The target was a VRR-NUC domain-containing protein. Its site combined a largely hydrophobic stretch of beta sheet with a neighboring helix and the surrounding loops.

Target sequence: MNEKMVMSEHEIQKQIMRALSLNRCTVYRANVGKIFTQDGRMFDTGLPVGFPDLVGYRWSDNKIFFVEVKTKTGQLSPKQIIFHQHLMETNTIHGVARSTNDALKIVKGGLVGYGYPV

Starting binder, a helical miniprotein of 64 residues: MKVDLDEVFKKFLKLFGDDDASDKDYEKFEKQLKEYLKTDNESTRKVIKALYKVFKYLKKIKKQ

Here is the predicted structure of the unmutated complex.
């Protein structure tokens, strides 16, 4: 992934995390990529393909949520769709966010499956 | 019992990101989640319970 593509989606992700944190949520980034330790070991933190980018919970009712971050034209992979289907079965708050407004709508509105194909 | 949710989520994400994680690693973390369900803090217990459901699902699909 070139830096231009990473910065665009990465910037959207940063904005979403900031917005959620300011709106009574705790949020974690799930896919941090590769990390090098001080002793030079590489640690691959890549979660299973299809796992959403962000996971957290709302302070108001402690419900867990998942947010997949995409650019305006970003497409969902088959594995992302399969993970979403599991979240549908458990009625878990989740959706695809292409902006901070999307993320706030999903999380604050308690939406299930927002932005995923039927 | 005092539960550090930040450390719990970090361990969770590290475990599933590690292709070399053993069945014993998964069993150890599952035991920890079950112990954390004994916490007096209702808010913390709710988060742990929800995370545990996702854990069981992910554990199941990684076996396949």

The binder's first helix lay against target Tyr28, Ala30, Leu47, Phe51, Val55 and Tyr57, while its third ran from target Asn62 past Ile64 and Phe66 to Phe83 and His86. All structures and outcomes here were computed, and binding was never measured. Each variant was made from, and compared with, the best design at that point, called the parent sequence.

The first variant combined Gly17Asn and Ser43Thr. Gly17 had grazed the target's Thr45 to Leu47 loop, and Ser43 had hydrogen-bonded to target Asn62. The calculation disfavored the pair. No reliable placement emerged, so contacts could not explain the result.

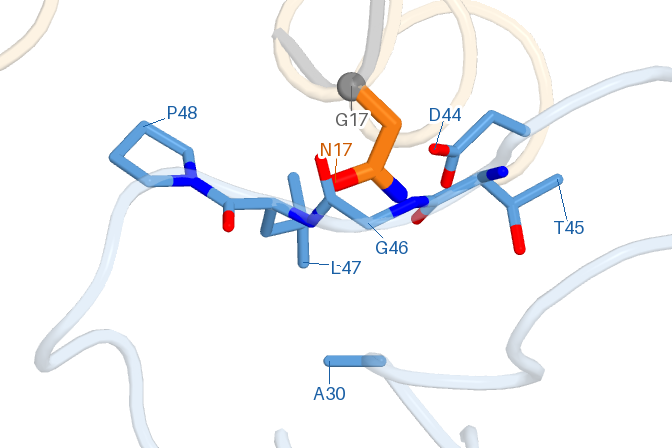
Gly17Asn is overlaid on the parent's pose near target Thr45, Gly46 and Leu47, with the old residue gray, the new one orange and the target blue. Dashes in these pictures mark polar contacts in a single prediction; the text counts only contacts that most of the models share.

Phe12Asn and Ala50Lys replaced residues resting on target Phe51 and Ile64, respectively. These edits were expected to hurt. The binder's position became uncertain, plausibly because two hydrophobic contacts had been handed to polar side chains, which are costly to bury.

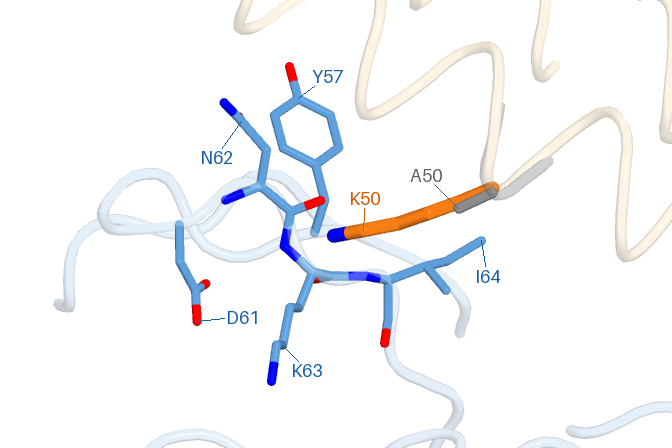
Ala50Lys is overlaid on the parent's pose near target Asn62, Lys63 and Ile64.

Leu5Val shortened a side chain touching target Tyr57, while Leu58Phe enlarged one against target Phe51 and Phe83. The modelled interface deteriorated. With no dependable pose, a poorer fit of shapes was only a guess, though keeping both residues hydrophobic was not enough.

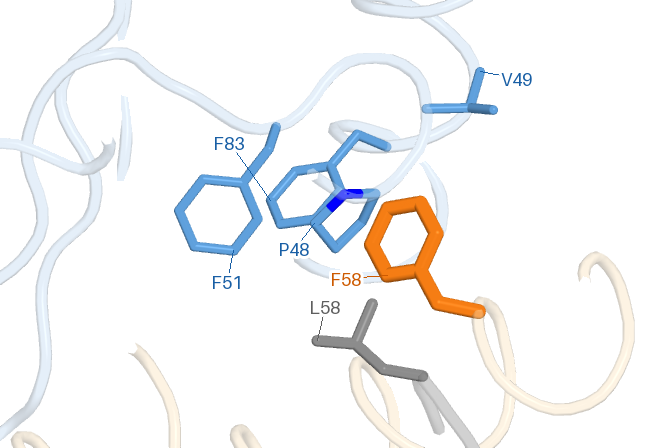
Leu58Phe is shown with target Pro48, Phe51 and Phe83.

Gly17Arg and Val54Thr were also made on the starting design, where Gly17 skimmed the target loop and Val54 sat on target Phe66. This variant was strongly favored and became the parent sequence. Arg17 now lay against target Gly46, whereas Thr54 only brushed its aromatic neighbors. Binder Phe9, Lys10 and Ile61 gained contacts with target Gly56, Tyr28 and Pro48, respectively, while Ser43 lost a hydrogen bond to target Asn62 and Val47 left target Tyr57. Arginine's reach may have helped reseat the binder, but neither edit was tested alone.

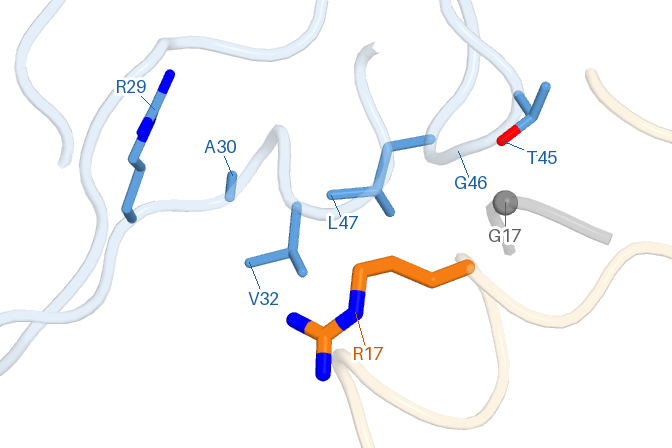
Gly17Arg is shown with target Arg29, Ala30, Gly46 and Leu47.

Next came Val47Gln and Tyr57Phe. Val47 had touched target Asn62 and Ile64, and the binder's Tyr57 had leaned on target Phe83 and His86. The modelled interface improved greatly, and both edits were carried forward. Gln47 lay along target Lys63 and Ile64 and hydrogen-bonded to the latter's backbone, while Phe57 kept the tyrosine's partners. Binder Thr44 gained a hydrogen bond to target Asn62, and Lys53 and Thr54 settled on target Thr90 and Phe83, although Ala50 left target Ile64. An amide can satisfy exposed backbone groups on a strand, which may explain part of the shared gain.

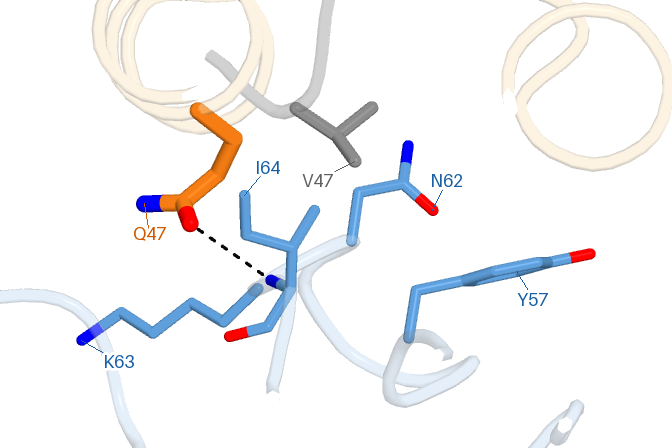
Val47Gln is shown with target Asn62, Lys63 and Ile64.

Phe16Leu altered a contact with target Leu47, and Lys31Glu reversed a charge on the binder's second helix that had no steady target partner. Together they were expected to reduce affinity sharply. Leu16 still reached target Leu47, so the contacts offered no explanation.

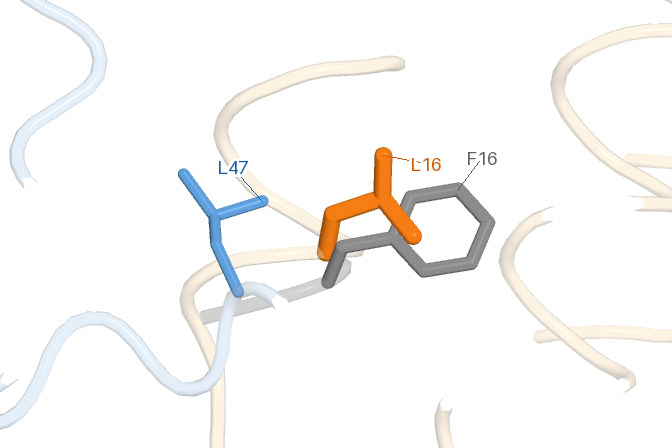
Phe16Leu is shown beside target Leu47.

Phe16Leu was then paired with Phe9Leu, replacing a ring that spanned target Tyr28, Val55, Gly56, Tyr57 and Ile64. The prediction was essentially unchanged, and the parent sequence stayed. Leu16 held its contact, and Leu9 kept target Gly56, Tyr57 and Ile64, so leucine seemed an adequate substitute. That cast suspicion on Lys31Glu in the previous variant, unless Leu9 was compensating here.

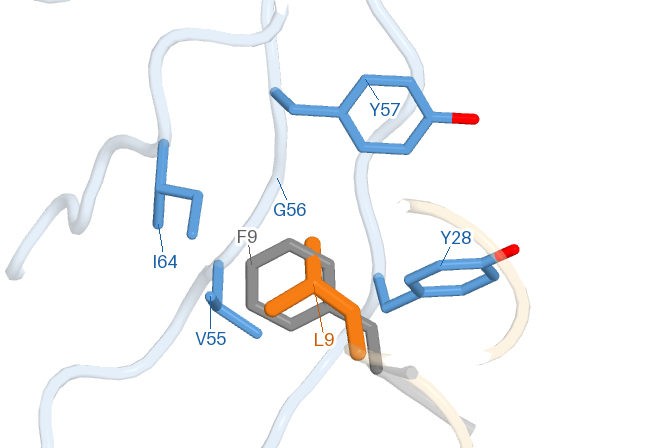
Phe9Leu is shown with target Tyr28, Val55, Tyr57 and Ile64.

Gln47Tyr replaced the amide bonded to the backbone of target Ile64, and Leu51Val trimmed a side chain resting on that same residue. The calculation strongly disfavored this variant. Tyr47 lay on target Tyr57 and Asn62 without the hydrogen bond, Val51 scarcely reached target Ile64, and binder Phe9 and Leu13 lost contacts too. A looser hold on this strand probably disturbed both helices.

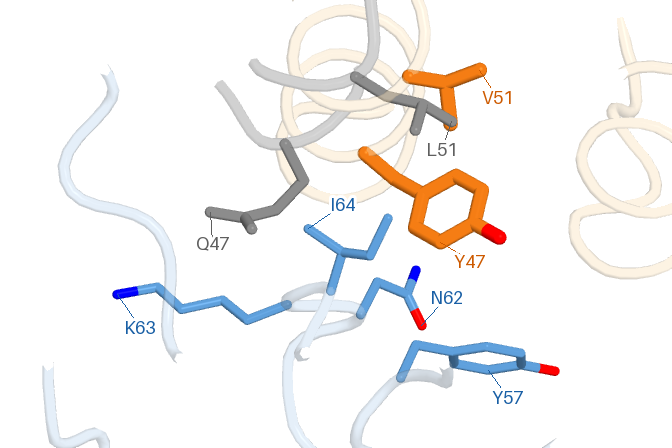
Gln47Tyr and Leu51Val are shown with target Tyr57, Asn62, Lys63 and Ile64.

Arg17His came with Phe57Gln. In the parent sequence, Arg17 by now hydrogen-bonded to the backbone of target Arg29 and Ala30, and Phe57 covered target Phe83 and His86. The pair was expected to hurt badly, and the binder could not be placed reliably. Histidine may lack the reach for those bonds, and glutamine offers no ring to the target's helix.

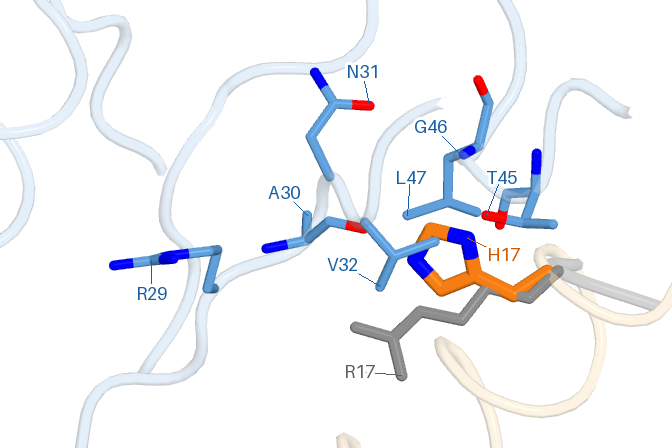
Arg17His is overlaid on the parent's pose near target Arg29, Ala30 and Gly46.

Arg17Glu and Gln47Glu put acids at two positions that bonded to target backbone, at Arg29 and Ala30 and at Ile64, respectively. Predicted affinity fell steeply, with no trustworthy pose. A charged glutamate side chain cannot donate hydrogen bonds, so it would likely suit backbone carbonyls poorly.

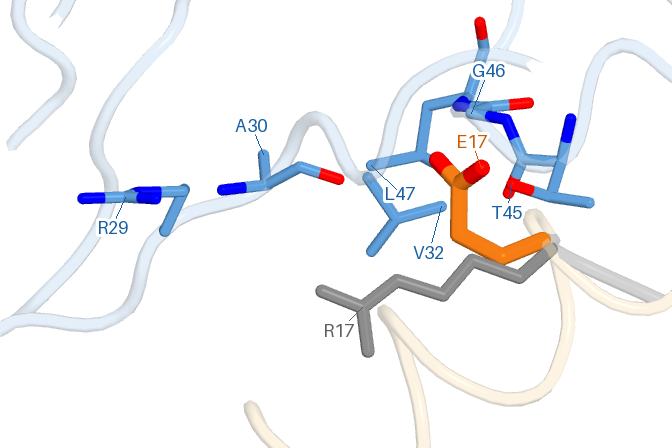
Arg17Glu is overlaid on the parent's pose near target Arg29, Ala30 and Val32.

Leu5Arg changed a residue lying on target Tyr57 and Asn62, while Ser43Gly removed a hydroxyl bonded to the backbone of target Asp61. The modelled interface deteriorated markedly. Arg5 kept both partners and added a hydrogen bond to target Asn62, but Gly43 made only glancing contact, and binder Thr44 and Gln47 lost their hydrogen bonds. The new bond apparently could not replace that network.

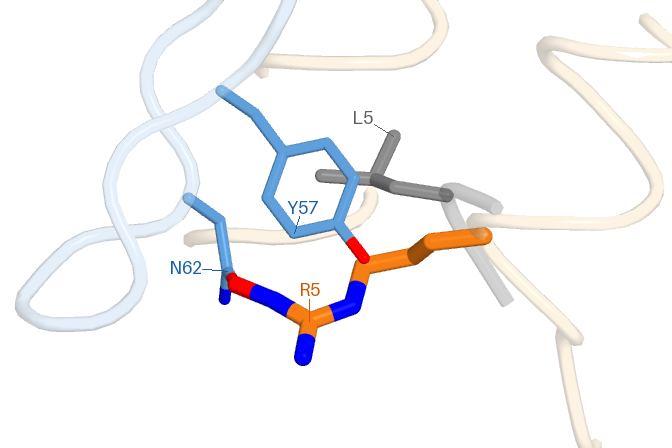
Leu5Arg is shown with target Tyr57 and Asn62.

Asp6Ile and Phe9Ile replaced an acid hydrogen-bonded to target Tyr28 and Tyr57 and the ring lying across the sheet. This combination was heavily disfavored. Ile6 touched target Tyr57 without hydrogen bonding, and Ile9 retained only target Val55. Lost polar bonds, a poor fit of beta-branched isoleucine where leucine had been tolerated, or both could account for it.

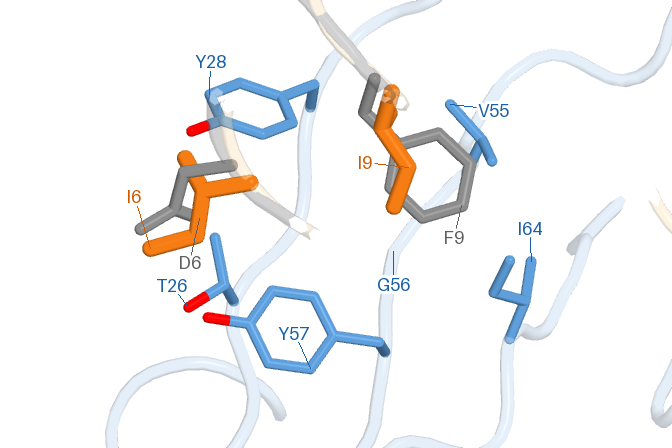
Asp6Ile and Phe9Ile are shown with target Tyr28, Val55, Tyr57 and Ile64.

Thr44Ser and Ala50Met followed. Thr44 had hydrogen-bonded to target Asn62, and Ala50 had sat just within reach of target Thr90 and Thr92. The edits were expected to reduce affinity substantially. Met50 gained contact with target Thr92, but Ser44 lost the bond and binder Leu51 left target Ile64. Threonine's methyl group may have helped orient its hydroxyl, though methionine's bulk could also have contributed.

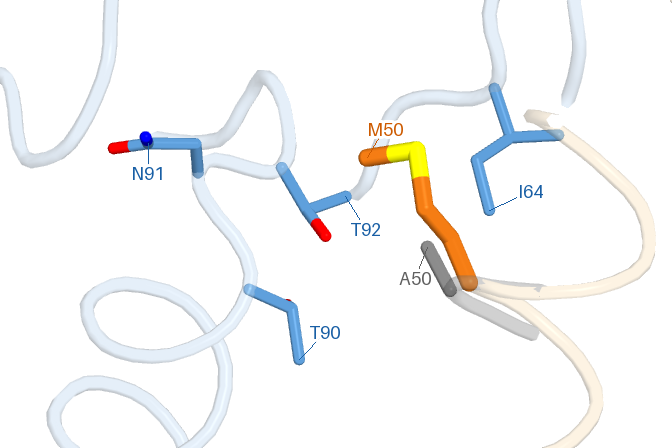
Ala50Met is shown with target Ile64, Thr90 and Thr92.

Asp6Glu lengthened the acid bonded to target Tyr28 and Tyr57, and Lys10Glu reversed the charge of a residue lying on target Tyr28. The calculation strongly disfavored them and gave no dependable placement. The longer acid might have missed the tyrosine hydroxyls, or repelled the new glutamate one helical turn away.

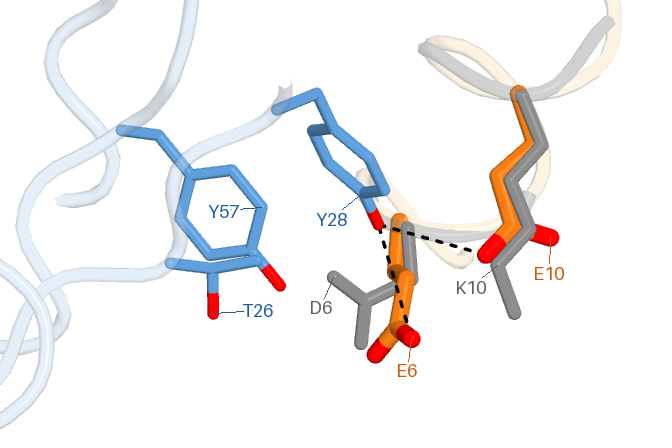
Asp6Glu and Lys10Glu are shown with target Thr26, Tyr28 and Tyr57.

Lys10Gln and Ala50Lys revisited the contact with target Tyr28 and the faint one with target Thr90 and Thr92. Expected affinity stayed about level, and neither edit was kept. Gln10 still lay on target Tyr28, suggesting that positive charge was dispensable there. Lys50 touched target Thr92 and bonded to the backbone of target Asn91, perhaps offsetting Leu51's departure from target Ile64. Its tolerance here hinted that Phe12Asn had been the trouble earlier, although the parent sequence differed.

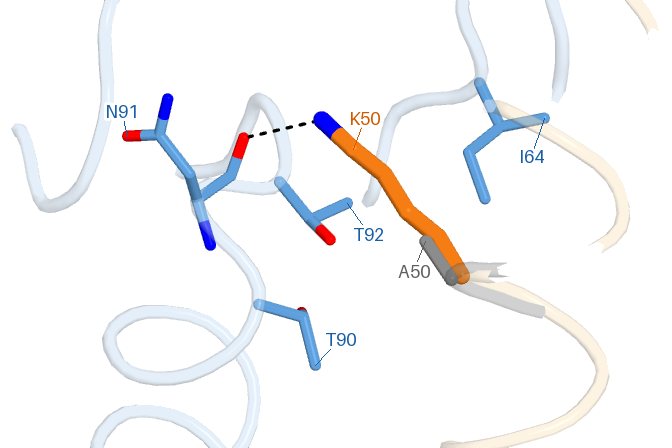
Ala50Lys is shown with target Thr90, Asn91 and Thr92.

Phe9Gln and Leu13Lys exchanged the ring over the sheet and a leucine nestled against target Tyr28, Ala30 and Val55. They were expected to hurt severely, and no credible pose was found. Burying an amide and a charge against this hydrophobic surface would probably cost hydration with little in return.

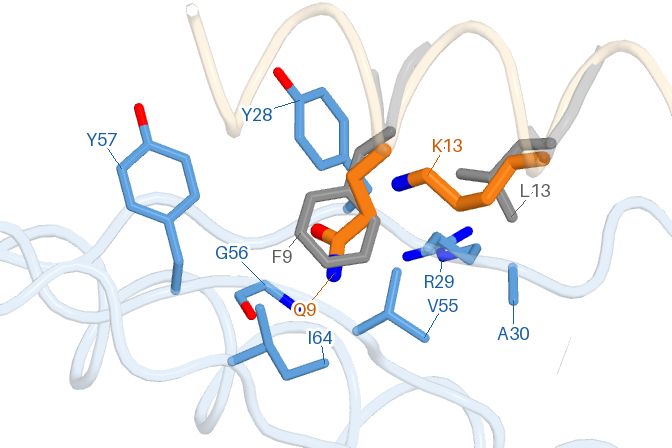
Phe9Gln and Leu13Lys are overlaid on the parent's pose near target Tyr28, Ala30, Val55 and Tyr57.

Asp6Phe and Leu13Tyr put rings in place of the acid bonded to the target's tyrosines and the leucine over target Ala30 and Val55. The modelled interface deteriorated greatly, leaving the binder's position unresolved. Phenylalanine could not supply aspartate's hydrogen bonds, and tyrosine may have been too large for leucine's space.

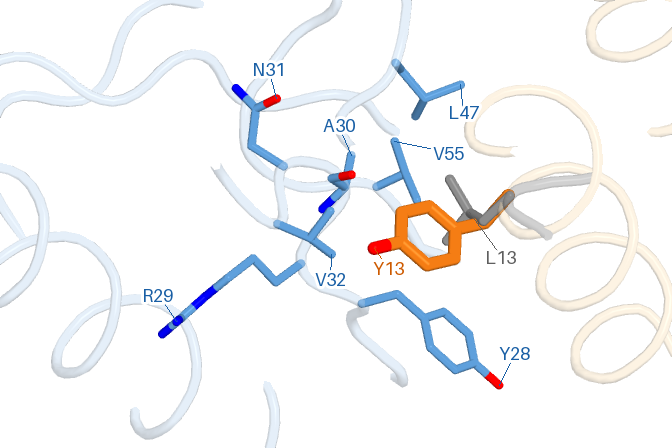
Leu13Tyr is overlaid on the parent's pose near target Tyr28, Ala30, Leu47 and Val55.

The best design overall carried Gly17Arg, Val47Gln, Val54Thr and Tyr57Phe. It was strongly favored over the start, and its interface was predicted with confidence.

Final sequence: MKVDLDEVFKKFLKLFRDDDASDKDYEKFEKQLKEYLKTDNESTRKQIKALYKTFKFLKKIKKQ

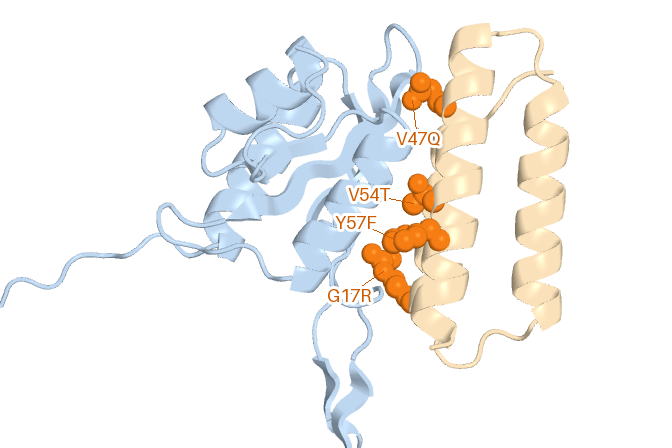
The final complex is shown with the target pale blue, the binder pale orange and the side chains that differ from the start as orange spheres.

Because the edits came in pairs, lessons about single positions remained inferences. The predictions favored a hydrophobic center, with Phe or Leu at binder position 9 and Leu13 over the sheet, Phe12 on target Phe51, a nonpolar residue at 16 on target Leu47, and Leu51 on target Ile64. Binder Phe57 and Leu58 covered target Phe83, beside Thr54, which ended up hydrogen-bonded to target His86.

Around that center, the predictions favored polar side chains of suitable reach: Asp6 for target Tyr28 and Tyr57, Thr44 for target Asn62, and Arg17, Ser43 and Gln47 for exposed target backbone. Binder positions 10 and 50 allowed some variation. The calculations disfavored variants that made the central hydrophobic residues polar, put a ring at 13 or 47, placed glutamate at 6, 10, 17 or 47, or gave up the hydrogen bonds along target Asp61 to Ile64.